The target is a resolvase/invertase-type recombinase catalytic domain-containing protein from Amycolatopsis.

Target sequence: MTEMTWLYNPAERGQSAEAWAIYRELFTKGITAAYIDLNDIGWNGDRQLSLRNFAALWRTYAAAGARHLVVFGGAADGEVAREYAALVPDAVLTVRRV

Starting antibody Fv, numbered sequentially along each chain: VH: QVQLVQSGAEVKKPGASVKVSCKASGYFLFNDFLSWVRQAPGQGLEWMGVIIINIGTEYAQKLQGRVTMTTDTSTSTAYMELRSLRSDDTAVYYCARLKTPSRVVWGQGTTVTVSS VL: DIQMTQSPSSLSASVGDRVTITCRASEDIEYVLSWYQQKPGKAPKLLIYAADKLQTGVPSRFSGSGSGTDFTLTISSLQPEDFATYYCQQLKSPWTFGQGTKLEIK

Backbone model:
């Protein structure tokens, strides 16, 4: 089971204060986490390429021991988040507007 | 198994800058905490800052404005640059990679000497 | 920044002694504290994490306790190889170290 936290904010691009806070909290709890900014992989351009890149990034992070995935989706809301979560085996998705 | 190999010793004059590298020789994890710690001769450990790749940085307050920490993921290398060097910046500089408080690896240290 | 105050700053003891080193945080850091051992010319070695959890490979004579602001490292039966300087570090934010405790073996 992989915990997946999706940070949705249509007004922002890039990293957020919430991602920093969540990542540090997981660290203090001894949970290895990974972070993907969906804007860095072009989610609103070639969607199929973005999905393949997302899956490849997650495979790399999971192989390095990540058990929690934090995604900054920017303007990508919960409907988009479910599309990407389908690429994460056994994902448990939580979407947060930030 | 990850090993961290740091760049060699440096001798600098006051006012110069130094950039110390820290390379992961096994593989480089893009989601790690990369921390820098220094130790002046005969003194204790002093935390300098941490970078979380693609998330952000936090620097020790006394070094804010003089230090920059970066990474190059294509070469699995972290960098620490300290500017406007003073004689009291003479120290051994360590890098450390942390995934959790228990999963920590340290580099071997880099001696930086600042003298006129 | 959170200040970490260790005591004592130095200590001499005999093989077999019970040794206690304390660390006090200027603010509540819950359990987010590590203890390190450092020998001359070497990088620090993690002994204890999360205040009381023993790192893999560290002898069971080392133990940690405390929470909040007051923390203790105990060596239950001092060995010759325990000559070193010991540091606490809080990992809440920023990741400040204590000043260190130099332990000398008689």
């Amino acid at each position: 089971m992989t915990e997946m936290t999706w940070l949705y904010n249509p007004a922002e691009r890039g990293q957020s204060a919430e991602a920093w806070a969540i990542y540090r909290e997981l660290f203090t709890k001894g949970i290895t986490a990974a972070y993907i900014d969906l804007n860095d992989i072009g989610w609103n351009g070639d969607r199929q390429l973005s999905l393949r890149n997302f899956a490849a990034l997650w495979r790399t992070y999971a192989a390095a021991g990540a058990r929690h995935l934090v995604v900054f989706g920017g303007a990508a809301d919960g409907e988009v988040a479910r599309e990407y979560a389908a690429l994460v085996p056994d994902a448990v998705l939580t979407v947060r507007r930030v | 198994q990850v090993q961290l190999v740091q760049s060699g010793a440096e001798v600098k004059k006051p006012g110069a800058s130094v950039k110390v590298s820290c390379k992961a020789s096994g593989y480089f994890l893009f989601n790690d905490f990369l921390s820098w710690v220094r130790q002046a001769p005969g003194q204790g450990l002093e935390w300098m800052g941490v970078i979380i790749i693609n998330i952000g940085t936090e620097y020790a307050q006394k070094l804010q404005g003089r230090v920059t920490m970066t990474t190059d993921t294509s070469t699995s290398t972290a960098y620490m640059e300290l500017r406007s060097l003073r004689s009291d910046d003479t120290a051994v500089y360590y890098c450390a990679r942390l995934k959790t408080p228990s999963r920590v690896v340290w580099g071997q240290g880099t001696t930086v000497t600042v003298s006129s | 920044d959170i200040q970490m105050t260790q005591s004592p700053s130095s200590l001499s003891a005999s093989v077999g002694d019970r040794v206690t080193i304390t660390c006090r945080a200027s603010e509540d850091i819950e359990y987010v504290l590590s203890w390190y051992q450092q020998k001359p010319g070497k990088a620090p070695k993690l002994l204890i994490y999360a205040a009381d959890k023993l790192q893999t490979g560290v002898p069971s004579r080392f133990s940690g306790s405390g929470s909040g602001t007051d923390f203790t490292l105990t060596i239950s039966s001092l060995q010759p190889e325990d000559f070193a300087t010991y540091y606490c570090q809080q990992l809440k934010s920023p990741w400040t170290f204590g000043q260190g405790t130099k332990l000398e073996i008689k």

Every structure and outcome described here is a computed prediction, and none has been measured experimentally.

## Light-chain L91S

Light-chain L91, in CDR-L3, only grazes target F27 and T28. With the swap L91S, predicted binding is much weaker than for the starting design, which remains the baseline. The mutant cannot be placed on the target with confidence. Serine is small and polar, so the loss suggests that hydrophobic bulk matters here despite the leucine's slight contact.

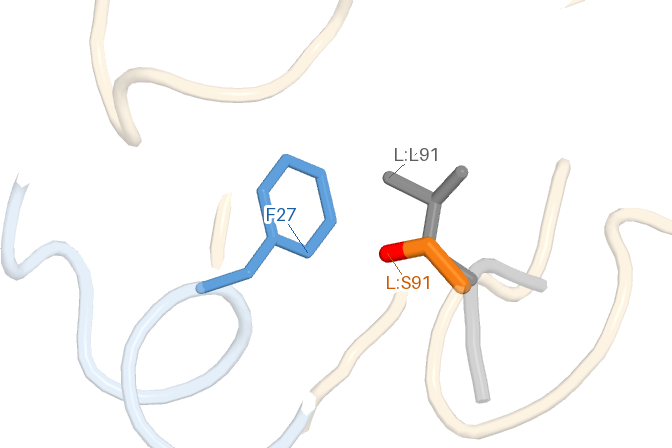
Light-chain L91S beside target F27, overlaid on the baseline pose, with the old side chain gray, the new one orange and the target blue. Only one of the repeated predictions is pictured each time, with dashes for its possible hydrogen bonds; the description keeps to bonds found in a majority of the models.

## Heavy-chain I55R and G56R

In CDR-H2, heavy-chain I55 lies against target W20, Y23 and Y35, and its backbone hydrogen-bonds to Q15. Heavy-chain G56 brushes target Q15 and W20. Swapping in I55R and G56R is predicted to be harmless but no help, so neither is kept. Both arginines rest on W20, and R55 forms salt bridges with target D37 and D40. These gains may be offset by lost packing on Y23 and Y35 and lost hydrogen bonds to Q15.

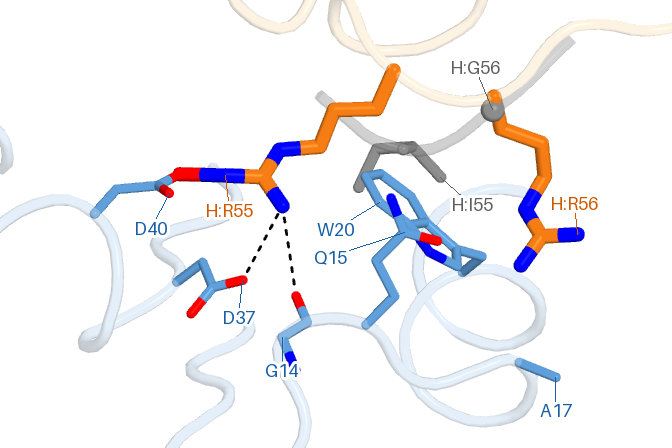
Heavy-chain I55R and G56R near target Q15, W20, D37 and D40, with the baseline overlaid on the new pose.

## Heavy-chain L98I and light-chain S93R

Heavy-chain L98, in CDR-H3, sits against target F27, while light-chain S93 just reaches target R24. The mutant carrying L98I and S93R scores below the baseline and is dropped. No reliable pose emerges. Isoleucine's branch near the backbone could spoil the fit to F27, or the new arginine could repel R24.

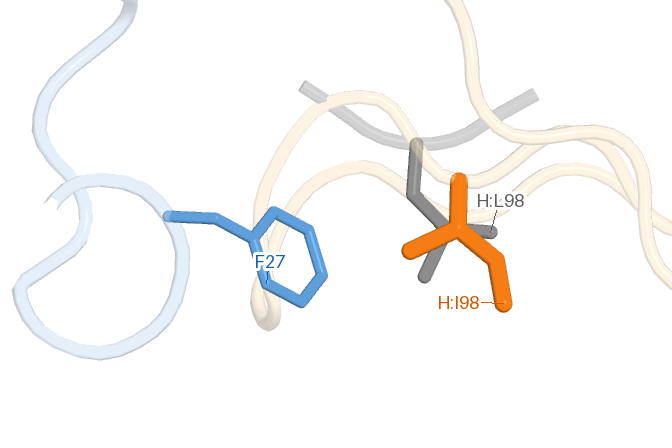
Heavy-chain L98I beside target F27.

## Heavy-chain F33Y and N54K

Heavy-chain F33, in CDR-H1, presses on target Y23 and F27, and the backbone of heavy-chain N54 hydrogen-bonds to target Q15. With F33Y and N54K, predicted binding is stronger, and this mutant becomes the baseline. Y33 keeps the aromatic packing and adds a hydrogen bond to the backbone of Y23. K54 retains the Q15 bond, lies along target Y35 and makes a salt bridge with target D40. Both swaps add a polar interaction while preserving the old contacts, so either could explain the gain.

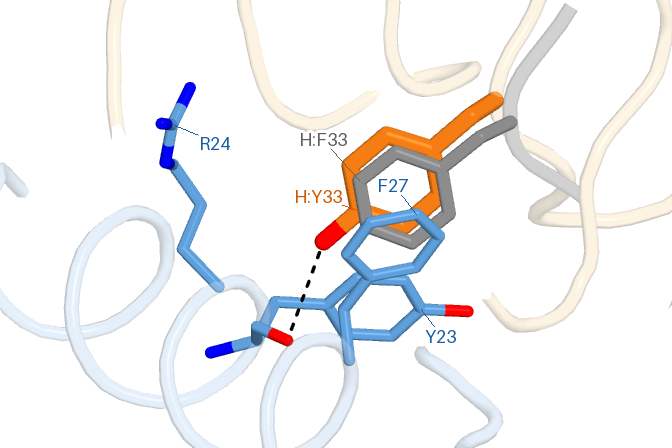
Heavy-chain F33Y with target Y23, R24 and F27.

## Heavy-chain G56M and L98R

This mutant combines heavy-chain G56M, at the edge of target Q15 and W20, with heavy-chain L98R, where leucine contacts target F27. The pair is predicted to be very harmful and is discarded. The pose is too uncertain to read contacts from. Burying a charge beside F27 is a plausible cost, though methionine could also strain a loop that had a flexible glycine.

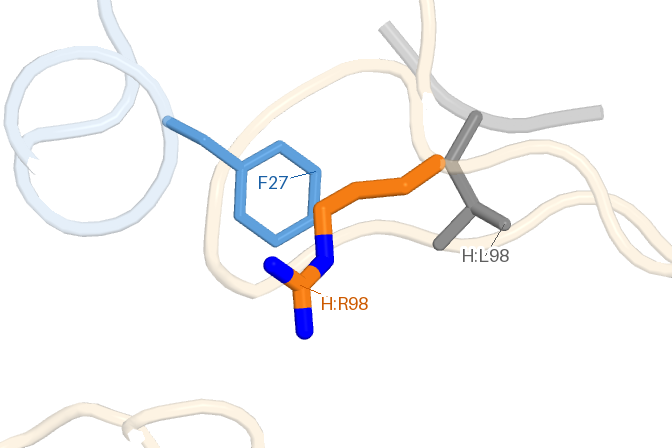
Heavy-chain L98R beside target F27, overlaid on the baseline pose.

## Heavy-chain I52V

Heavy-chain I52 nestles against W20 and Y23 on a target helix, and I52V shortens it by one carbon. The swap is predicted to be helpful and joins the baseline. Valine keeps both contacts, while heavy-chain Y33 now reaches W20 and hydrogen-bonds to the backbone of target R24. The smaller side chain probably gives the tyrosine room to settle against the helix.

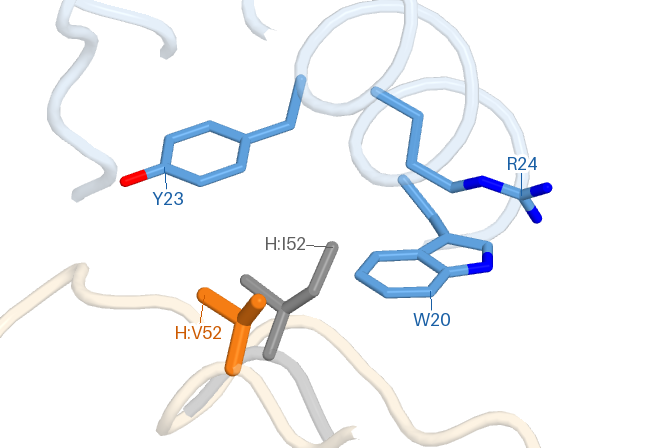
Heavy-chain I52V with target W20, Y23 and R24.

## Heavy-chain Y33L and P101L

Heavy-chain Y33 now contacts target W20, Y23, R24 and F27, with hydrogen bonds to the helix backbone. Heavy-chain P101, in CDR-H3, also rests on F27. Making both Y33L and P101L gives a mutant that scores far below the baseline, so the old residues stay. The pose shifts, and each leucine packs only against F27. Losing the tyrosine's ring and hydroxyl is a likely cause, although removing proline may also loosen CDR-H3.

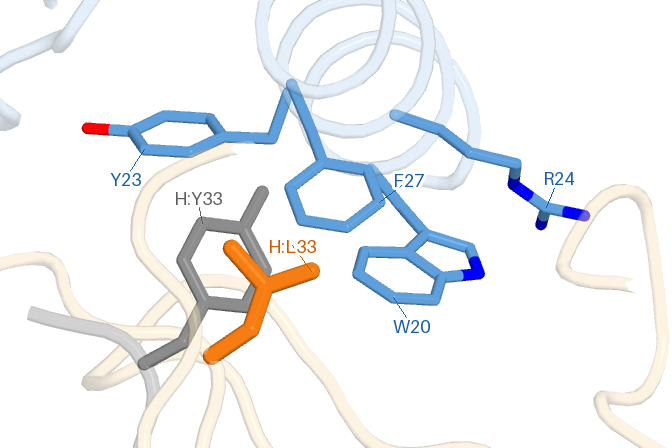
Heavy-chain Y33L with target W20, Y23, R24 and F27.

## Heavy-chain T57Q and L98Y

Heavy-chain T57 skims target W20, and heavy-chain L98 still leans on target F27. The mutant with T57Q and L98Y scores above the baseline and replaces it. Q57 remains marginal and Y98 meets the same F27, so the contacts alone do not explain the gain. A broad aromatic ring may suit F27 better than leucine does, but glutamine's contribution cannot be separated out.

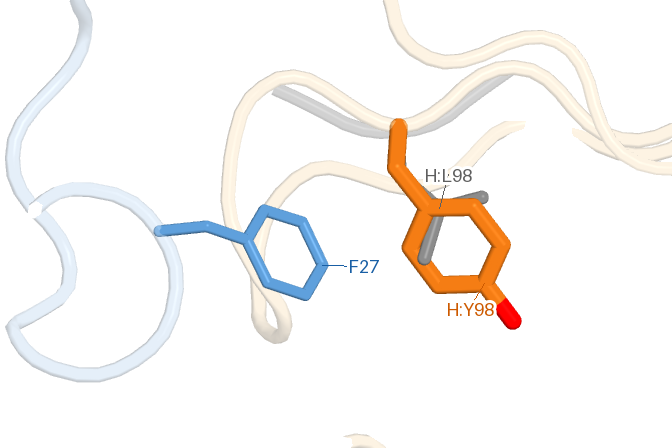
Heavy-chain L98Y beside target F27.

## Light-chain V32E and L91V

Light-chain V32, in CDR-L1, sits on target T28, and light-chain L91 lightly touches target F27 and T28. After the swaps V32E and L91V, predicted binding is much weaker, and the baseline stands. No dependable pose is found. Glutamate brings a charge to a contact with no oppositely charged partner, while valine, like serine earlier, shrinks position 91. Either could be responsible.

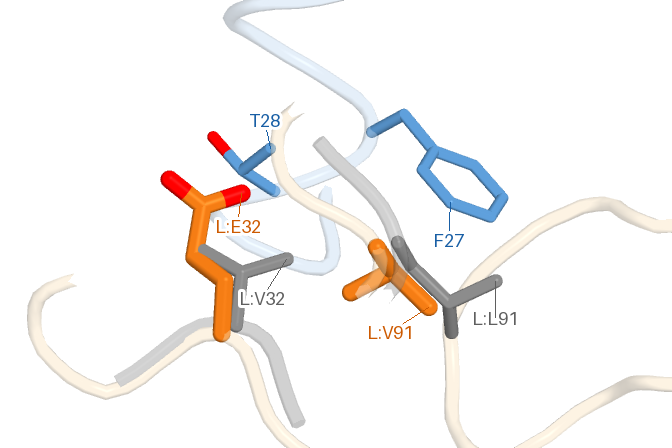
Light-chain V32E and L91V near target F27 and T28, overlaid on the baseline pose.

## Heavy-chain N31S

In the current baseline, heavy-chain N31 hydrogen-bonds to target Y23, Y61 and the backbone of Y35, and packs against A34 and Y61. N31S leaves predicted binding essentially unchanged and is not adopted. Serine only brushes target Y23, T32 and A33. Hydrogen bonds from heavy-chain Y33 to target R24 and heavy-chain R103 to target T32 also disappear. The contacts do not explain this tolerance, though hydrogen bonds can be worth little when water can replace them.

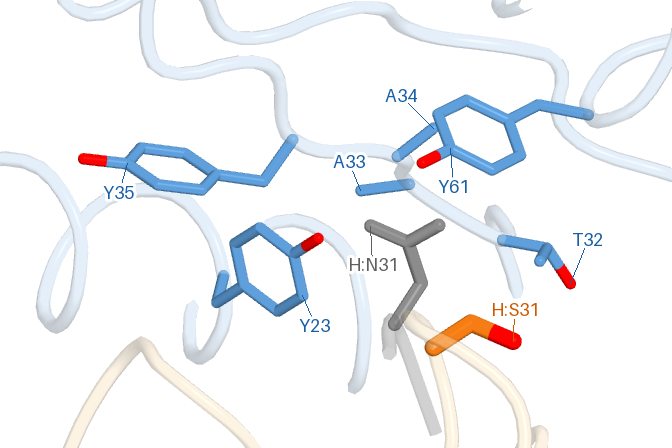
Heavy-chain N31S among target Y23, T32, A33, A34, Y35 and Y61.

## Heavy-chain I53L and G56R

Heavy-chain I53 has no consistent target contact, and heavy-chain G56 lies at the fringe of target Q15 and W20. Together, I53L and G56R are predicted to be harmful, and neither is retained. L53 still finds no steady partner. R56 packs against W20, but heavy-chain I55 loses target A19 and heavy-chain Y33 loses its bond to target R24. CDR-H2 may be subtly reshaped, though G56R also appeared in an earlier neutral pair and cannot simply be blamed.

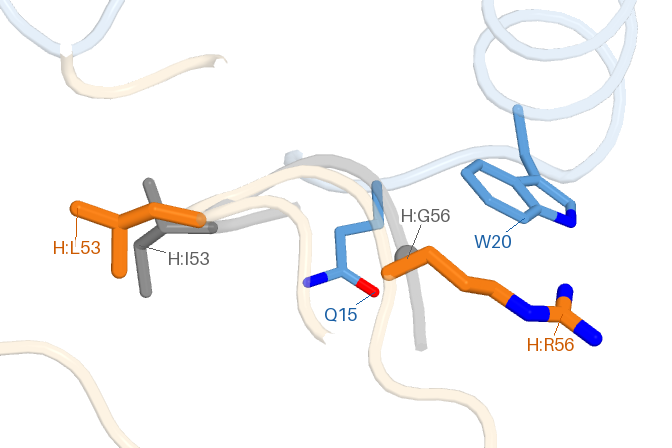
Heavy-chain I53L and G56R near target Q15 and W20.

## Heavy-chain V52R and light-chain S93H

Heavy-chain V52 fits against target W20 and Y23, and light-chain S93 makes glancing contact with target R24. With V52R and S93H, the mutant falls far below the baseline and is set aside. R52 keeps both contacts and hydrogen-bonds to Y23, H93 stays peripheral, and heavy-chain Y33 loses its bond to R24. A long, charged residue probably fits poorly where trimming isoleucine helped, although histidine may share the cost.

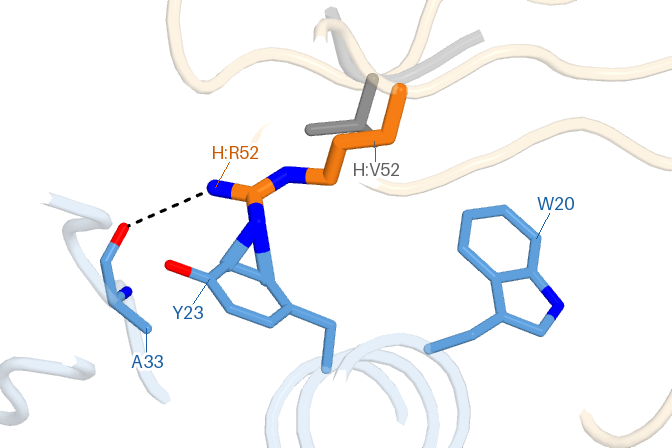
Heavy-chain V52R with target W20, Y23 and A33.

## Heavy-chain F30R and light-chain L91F

Heavy-chain F30 by now only grazes target Y61, and light-chain L91 is similarly loose against target F27 and T28. The swaps F30R and L91F give stronger predicted binding and form the new baseline. R30 lies against target Y35, and F91 packs properly against F27. The backbone of heavy-chain I53 now hydrogen-bonds to Y35 and heavy-chain I55 reaches target F72, though heavy-chain Y33 gives up its bond to target R24. The gain may come from a closer fit to the Y35 strand, fuller cover of F27, or both.

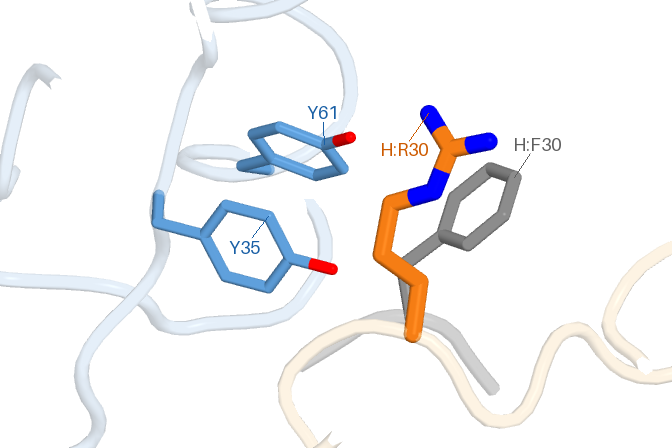
Heavy-chain F30R with target Y35 and Y61.

## Heavy-chain R30F and T100P

Heavy-chain R30 rests on target Y35, and heavy-chain T100 meets G30 and T32 in a target loop. The reversion R30F, combined with T100P, is predicted to be very harmful, so the baseline holds. F30 barely reaches target Y61, and heavy-chain I53 loses its bond to Y35. P100 spreads across target F27, G30, I31 and T32, with a backbone hydrogen bond to T32, and heavy-chain E58 gains a salt bridge to target R24. However, heavy-chain P101 loses F27 and heavy-chain R103 loses its bond to T32. The new contacts seem not to repay the disruption at both sites.

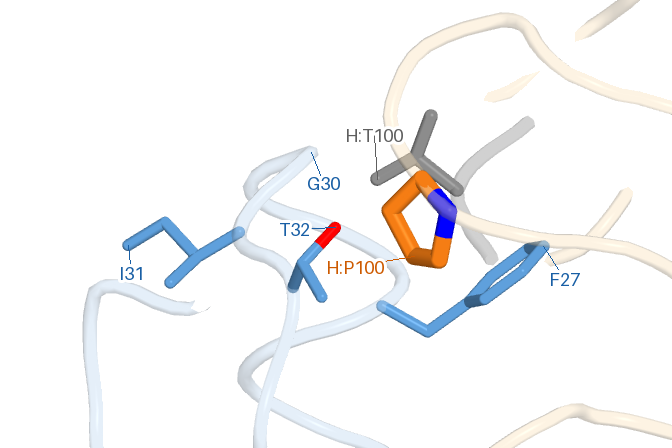
Heavy-chain T100P with target F27, G30, I31 and T32.

## Heavy-chain T100P and light-chain F91L

Here heavy-chain T100P, where threonine touches target G30 and T32, is paired with light-chain F91L, where phenylalanine contacts target F27. Predicted binding is weaker, and both swaps are left out. L91 still packs against F27, and P100 again covers the target from F27 to T32. Once more, heavy-chain P101 and R103 lose their contacts with F27 and T32. This repeated pattern suggests that a second proline distorts CDR-H3, but T100P is never tested alone.

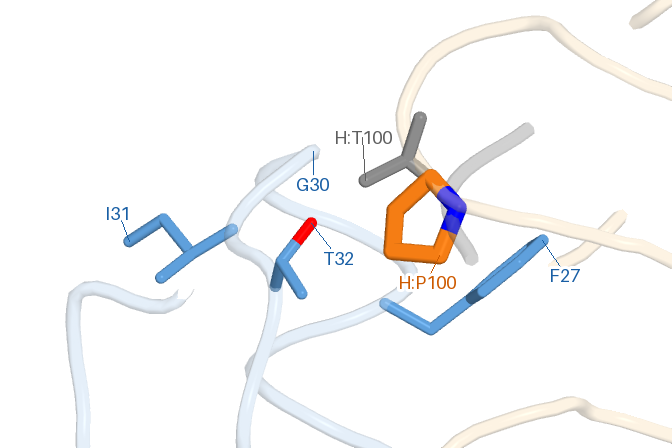
Heavy-chain T100P beside target F27, G30, I31 and T32.

## What the predictions favor

The best design carries heavy-chain F30R, F33Y, I52V, N54K, T57Q and L98Y, plus light-chain L91F. It scores far above the start, with a confidently modelled interface.

Final sequence: VH: QVQLVQSGAEVKKPGASVKVSCKASGYFLRNDYLSWVRQAPGQGLEWMGVIVIKIGQEYAQKLQGRVTMTTDTSTSTAYMELRSLRSDDTAVYYCARYKTPSRVVWGQGTTVTVSS VL: DIQMTQSPSSLSASVGDRVTITCRASEDIEYVLSWYQQKPGKAPKLLIYAADKLQTGVPSRFSGSGSGTDFTLTISSLQPEDFATYYCQQFKSPWTFGQGTKLEIK

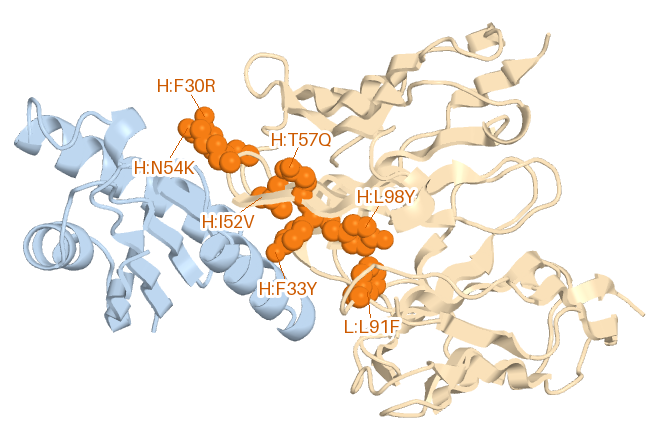
The final complex, with the target pale blue, the binder pale orange and side chains that differ from the start as orange spheres.

The predictions favor aromatic and hydrophobic cover for the target helix bearing W20, Y23 and F27. Around F27 sit heavy-chain Y33, Y98 and P101 and light-chain F91 and W95, with light-chain V32 on nearby target T28. Against W20 and Y23, the preferred arrangement is a small hydrophobic residue at heavy-chain 52 beside a tyrosine at 33, whose hydroxyl can bond to the helix backbone. Heavy-chain I55 extends this patch to target Y35 and F72.

Long, positively charged side chains appear to suit the edge, where heavy-chain R30 and K54 lie along target Y35 and K54 pairs with target D40. On the CDR-H3 side, heavy-chain T100 and R103 hold the target loop at T32. Heavy-chain 31 tolerates serine.

The clearest thing to avoid is a small polar residue at light-chain 91. Evidence from paired swaps also argues against charge at heavy-chain 52 or 98 or light-chain 32, leucine in place of heavy-chain Y33 and P101, and proline at heavy-chain 100. Extra contacts at a swapped position are a poor guide when its neighbors lose theirs.